A protein surface that mixes small nonpolar groups with acids, amides and histidines poses a double problem: a binder has to cover the hydrocarbon closely while leaving each polar group a partner or access to water. The site considered here, on dihydroorotate dehydrogenase, is such a surface.

The target sequence: MHATVYKIAPEALWRTAEAEGRFDGAPIDHADGFIHFSTREQAIETAKRHFAGQTGLLLIAVDAGQLGEKLVFEPSRGGALFPHLYGPMALSAVKWVKPLPLDDDGLHQFPDMEP

The starting design, a helical minibinder of 91 residues: SDEASEEEIEELRELMEQAIEAYVAGDRDEFERLLRKIAKEAKKSKGLLKALMDFVKDAFKEMRDEGDYPPEAEDALTLLWVAFLQVKRAQ

Every structure and every effect on binding described here comes from a computational prediction, and none is measured. The binder meets the target with helices 3 and 4. Each variant is made from the incumbent, the best design so far, and is carried forward only if it improves on it.

The first variant combines R to L at position 64, L to F at position 85 and R to M at position 89. Binder R64, on helix 3, lies against target I28 and forms a salt bridge with D32. On helix 4, L85 grazes target L13 and T16, while R89 meets target A19 and E20 and hydrogen-bonds to the A19 backbone. Next to the incumbent, this variant is predicted to bind far worse. No reliable complex emerges. Losing the arginines' polar contacts may matter, as may the bulky ring, but the effects cannot be separated.

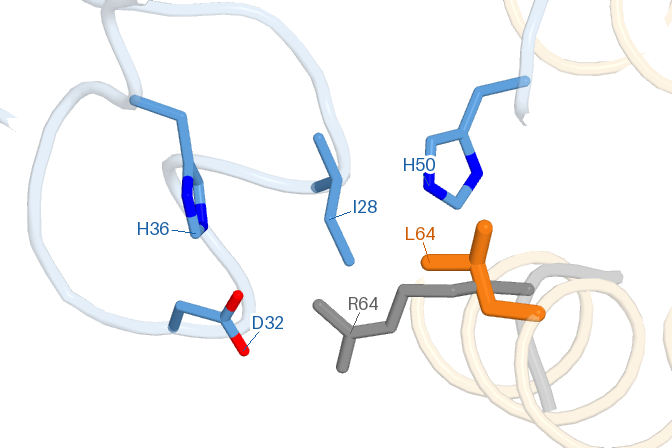
R to L at position 64, with the old side chain gray, the new one orange and target I28, D32, H36 and H50 blue. Each close-up shows one of several predicted models, with close polar atoms joined by dashes; the text counts only contacts that most of the models share.

Now take F to Y at position 60, L to V at position 79 and V to N at position 82. Binder F60 rests on target P27, L79 brushes target A12, and V82 sits against target A12 and T16. The variant's computed affinity is much lower than the incumbent's. Its placement is uncertain, plausibly because two nonpolar contacts acquire polar groups that are costly to bury.

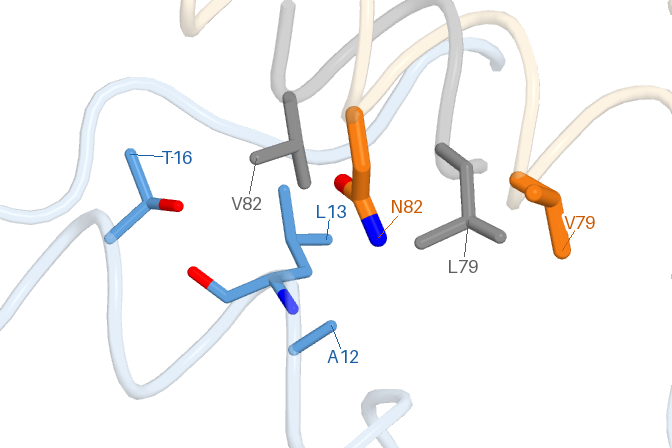
V to N at position 82 and L to V at position 79, near target A12, L13 and T16.

V to M at position 56 alters another helix 3 residue touching target P27. Swapping in methionine is expected to leave a much weaker binder. M56 finds no stable partner, and binder V82 loses target T16. The longer chain probably cannot fit where the compact valine does.

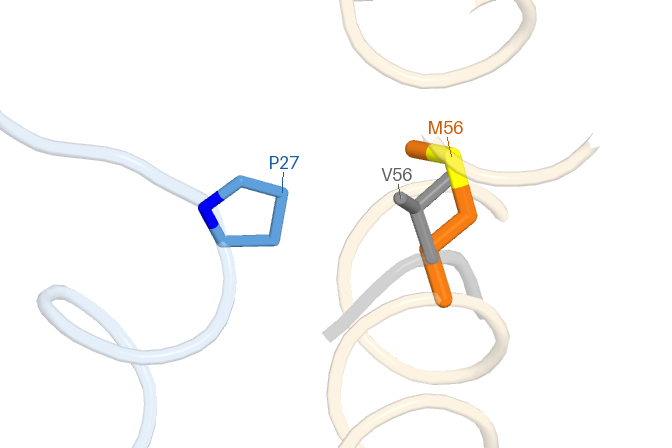
V to M at position 56, beside target P27.

D to Q at position 75 changes a helix 4 residue with no consistent target contact. The thing to know about this mutation is that it strengthens the predicted interaction, making the variant the new incumbent. Q75 lightly touches target Q54 and T55. Meanwhile binder K61 takes over the salt bridge to target D32 from R64, which gains target H50. A longer, uncharged side chain may suit this polar loop better.

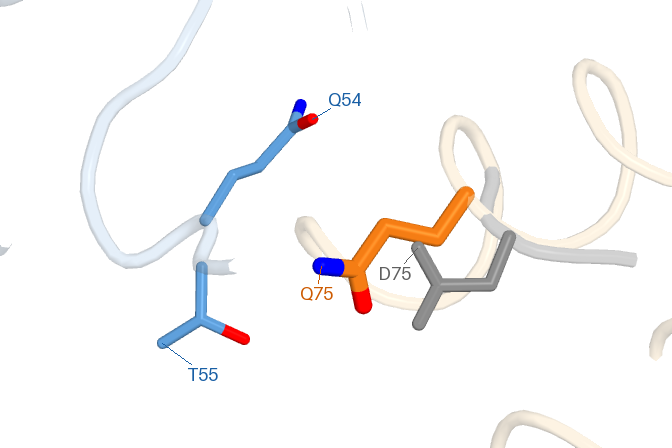
D to Q at position 75, with target Q54 and T55.

V to M at position 82 replaces the valine lying against target A12 and T16. Compared with the new incumbent, the variant binds far worse in the model. M82 contacts target A12 and L13, but binder E74, T78 and L85 lose their contacts with target Q54, P10 and T16, respectively. The extra length seems to unseat helix 4.

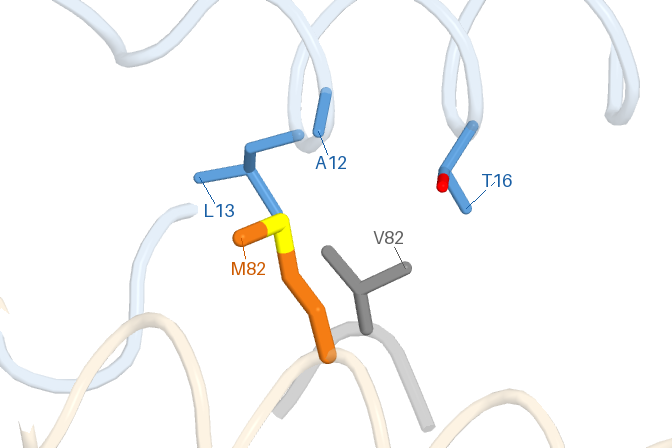
V to M at position 82, with target A12, L13 and T16.

V to E at position 82 puts a charge at that same contact with target A12 and T16. Predicted affinity falls far below the incumbent's. E82 touches target A12 and L13 and hydrogen-bonds to T16, while binder E74 again loses its bond to target Q54. The new hydrogen bond probably cannot pay for crowding a carboxylate into a largely nonpolar patch.

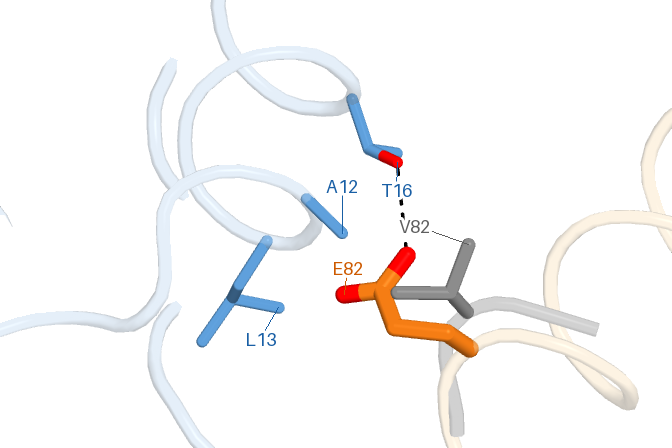
V to E at position 82, with target A12, L13 and T16.

Consider R to F at position 64, D to E at position 65 and L to F at position 79. Binder R64 lies against target I28 and H50, D65 has no lasting partner, and L79 skims target A12. These swaps are predicted to leave a weaker binder. The new residues have the same neighbours as the old, so the contacts do not explain the loss.

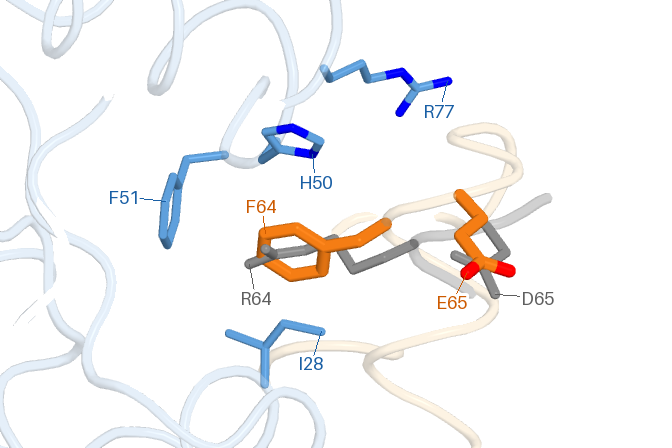
R to F at position 64 and D to E at position 65, with target I28, H50, F51 and R77.

Another variant carries V to K at position 56, F to M at position 60 and D to I at position 65. The first two old residues cover target P27, and the third makes no regular contact. Together the mutations greatly weaken the modelled interaction. No dependable binding arrangement is found. A charge beside the proline and the loss of the aromatic ring are both plausible causes.

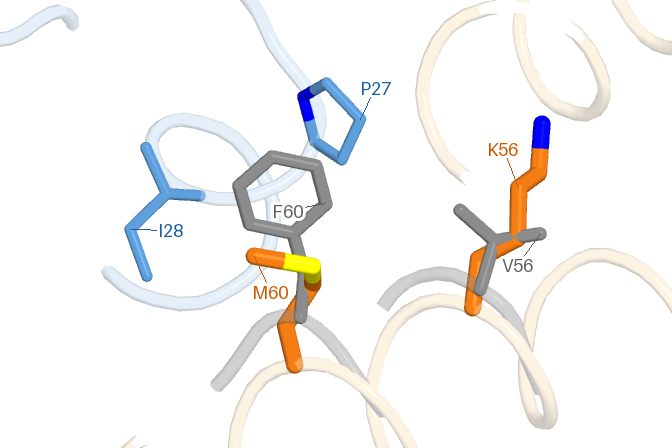
F to M at position 60 and V to K at position 56, laid onto the earlier design's pose beside target P27 and I28.

R to I at position 89 removes an arginine that touches target A19, bonds to its backbone and pairs with target E20. Next to the incumbent, the variant is predicted to bind about equally well, and it is not kept. I89 rests against target E20, and binder K61 gains target A31, though contacts with target Q54 and T16 are lost. The arginine's polar bonds may be worth little, perhaps because water competes for them.

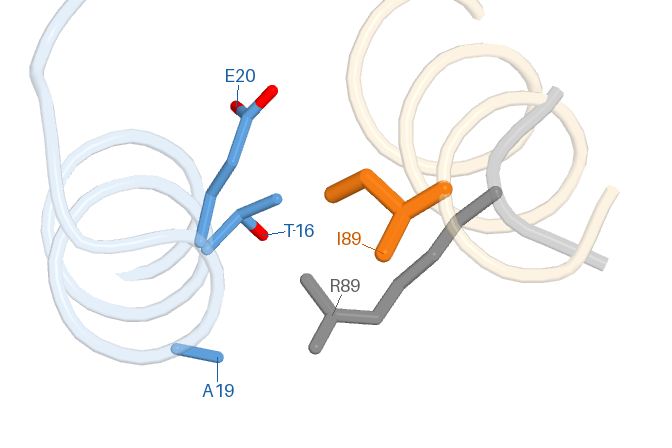
R to I at position 89, with target T16, A19 and E20.

F to Y at position 60, this time alone, adds a hydroxyl to the ring covering target P27. The variant's computed affinity is lower than the incumbent's. Y60 still covers the proline, but the bond from binder E74 to target Q54 disappears. This nonpolar spot seems to accommodate the hydroxyl poorly.

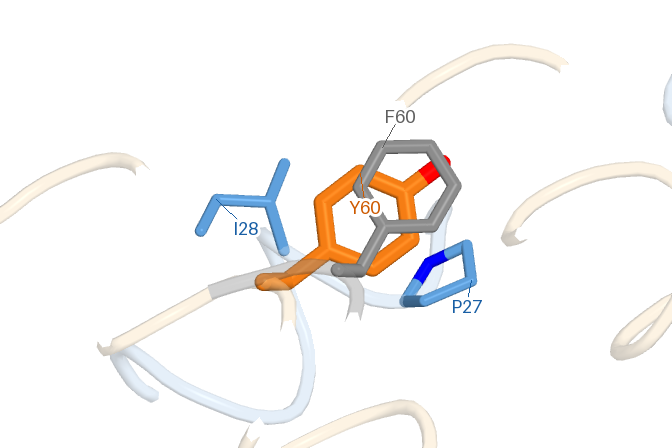
F to Y at position 60, with target P27 and I28.

Next come K to M at position 57, R to D at position 64 and R to W at position 89. Binder K57 touches target H30 and A31, R64 target I28 and H50, and R89 target A19 and E20. Making all three swaps is expected to give a far weaker binder. M57 keeps the lysine's contacts and W89 lies on target T16 and E20, but D64 only grazes target R77. Suspicion falls on the short acid, which abandons its neighbours and may repel target D32, although it is not tested alone.

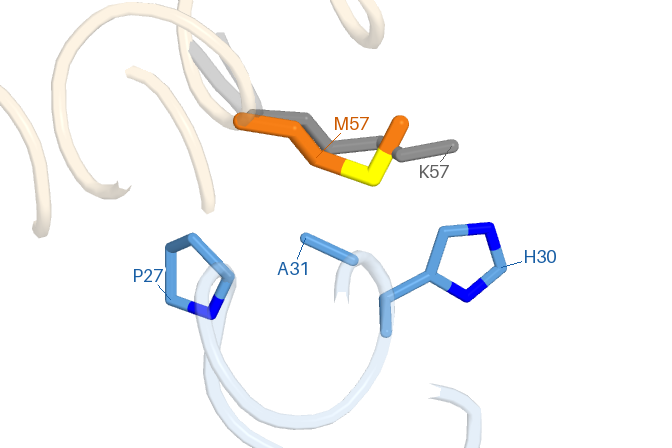
K to M at position 57, with target P27, H30 and A31.

W to N at position 81 replaces the helix 4 indole that spans target P27 and H30. This mutation sharply weakens the predicted interaction. The binder can no longer be placed with confidence, presumably because a small amide cannot supply the broad surface those two rings lie against.

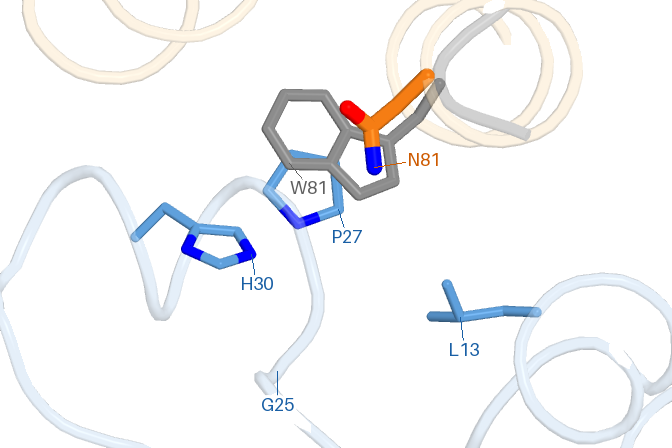
W to N at position 81, with target L13, G25, P27 and H30.

Now combine E to R at position 17, K to M at position 57 and E to S at position 74. Binder E17, on helix 1, has no stable target contact, K57 touches target H30 and A31, and E74 hydrogen-bonds to target Q54. Beside the incumbent, this variant is predicted to bind far better, and all three mutations are carried forward. M57 and S74 keep their predecessors' partners, and R17 gains none. Binder Q75 now bonds to target T55, K61 touches target A31, and R64 reclaims target D32 from K61, although V82 loses target T16. Methionine and serine may make the same contacts without the cost of burying charge, but no single mutation can be credited.

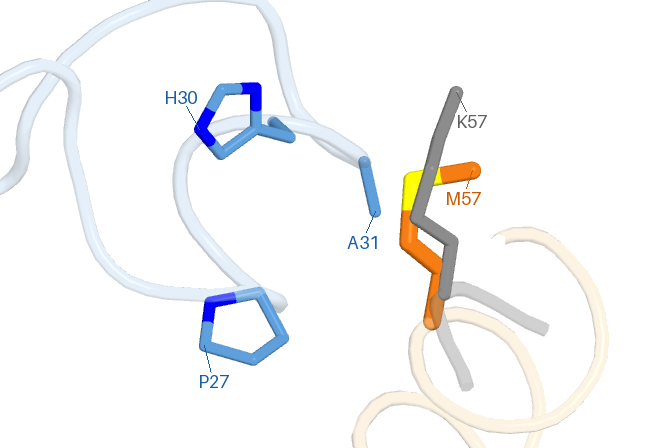
K to M at position 57, beside target P27, H30 and A31.

E to A at position 10, M to Q at position 63 and Q to A at position 86 all alter residues without persistent target contacts. Modelled affinity is about the same, so the incumbent stays. Q63 brushes target H50 and Q54, and the alanines make no steady contact. Binder V82 regains target T16 while S74 loses its bond to target Q54, changes that may cancel.

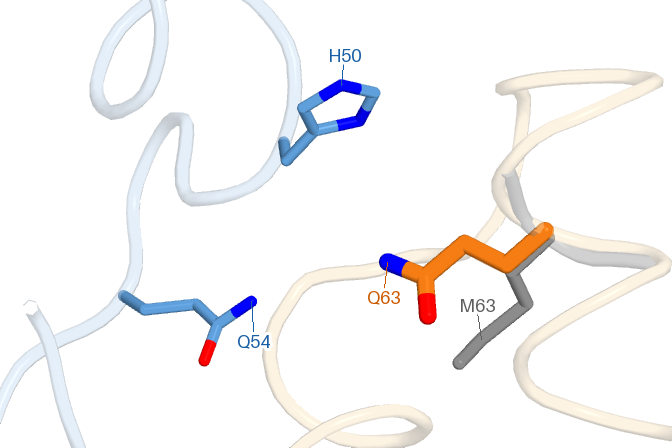
M to Q at position 63, with target H50 and Q54.

V to Q at position 82 replaces a valine that now rests on target A12 alone. Swapping in glutamine is predicted to leave a weaker binder. Q82 keeps that contact and hydrogen-bonds to target T16, but binder L85 loses the same threonine. As with methionine and glutamate, length seems to be the difficulty.

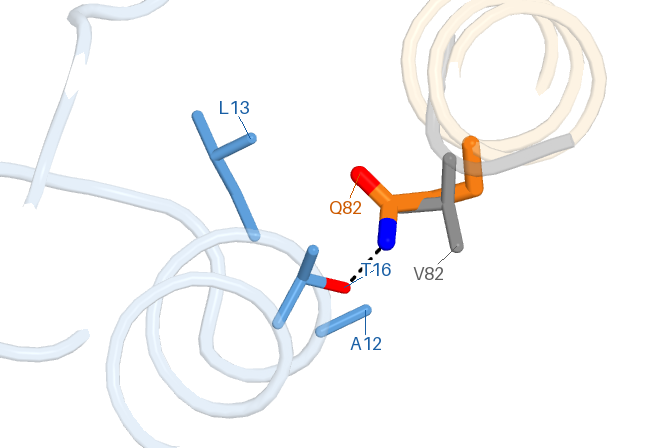
V to Q at position 82, with target A12, L13 and T16.

Take F to W at position 60, M to L at position 63 and Y to N at position 69, which lies in a loop. Of the old residues, only F60 steadily touches the target, at P27 and I28. The combination greatly weakens the computed interaction. W60 keeps both neighbours and the other two gain none, while binder Q75 loses its bond to target T55. The larger ring may shift the binder, or the other mutations may disturb its fold.

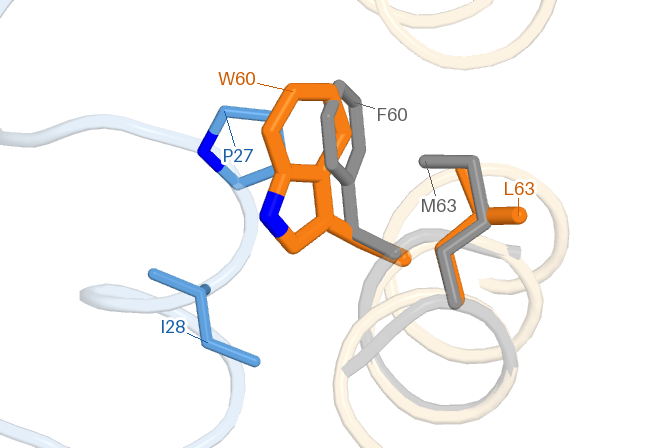
F to W at position 60 and M to L at position 63, with target P27 and I28.

Another variant joins R to E at position 17, A to E at position 73 and S to Q at position 74. Among these, only S74 engages the target, through a hydrogen bond to Q54. Next to the incumbent, it is predicted to bind about equally well and is not adopted. Q74 lies against target Q54 and bonds both to it and to the H50 backbone, while binder Y69 and Q75 also gain contacts. More contacts need not mean higher predicted affinity. The reversal at position 17 also hints that arginine there is dispensable.

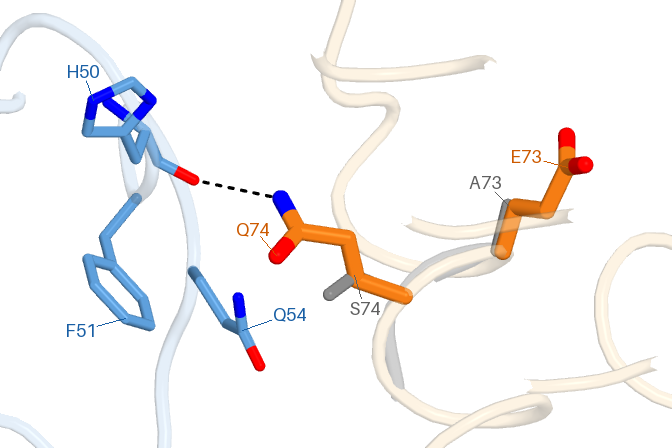
S to Q at position 74 and A to E at position 73, with target H50, F51 and Q54.

The best design overall carries E to R at position 17, K to M at position 57, E to S at position 74 and D to Q at position 75. It is predicted to bind far better than the starting design, with a confidently modelled interface.

Its sequence: SDEASEEEIEELRELMRQAIEAYVAGDRDEFERLLRKIAKEAKKSKGLLKALMDFVMDAFKEMRDEGDYPPEASQALTLLWVAFLQVKRAQ

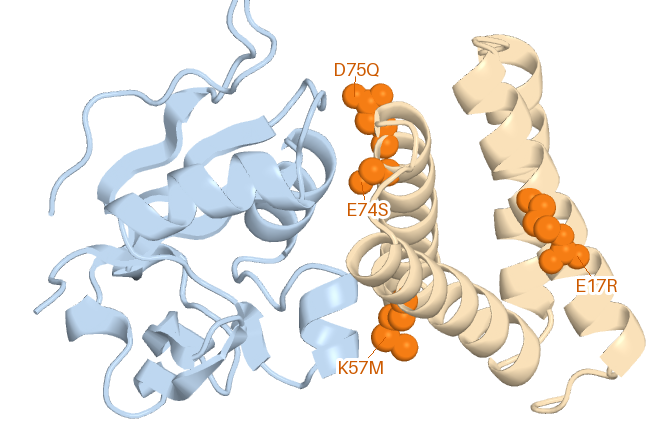
The whole final complex, with the target pale blue, the binder pale orange and side chains that differ from the start as orange spheres.

The predictions favor a closely fitted nonpolar cover for target P27, made of compact V56, unsubstituted aromatic F60 and broad W81 on the binder. Helix 4 extends this with T78 on target P10, L85 on target T16 and a small, branched V82 on target A12. Around that core, the favored design puts methionine at position 57 against target H30 and A31, arginine at position 64 near target D32, and neutral hydrogen-bonding residues at positions 74 and 75 facing target Q54 and T55. Position 89 accepts either arginine or isoleucine. The predictions argue against lengthening the side chains at positions 56 and 82, enlarging the ring at 60 or replacing the indole at 81 with a small polar group, and, less directly, against giving up the arginine at 64.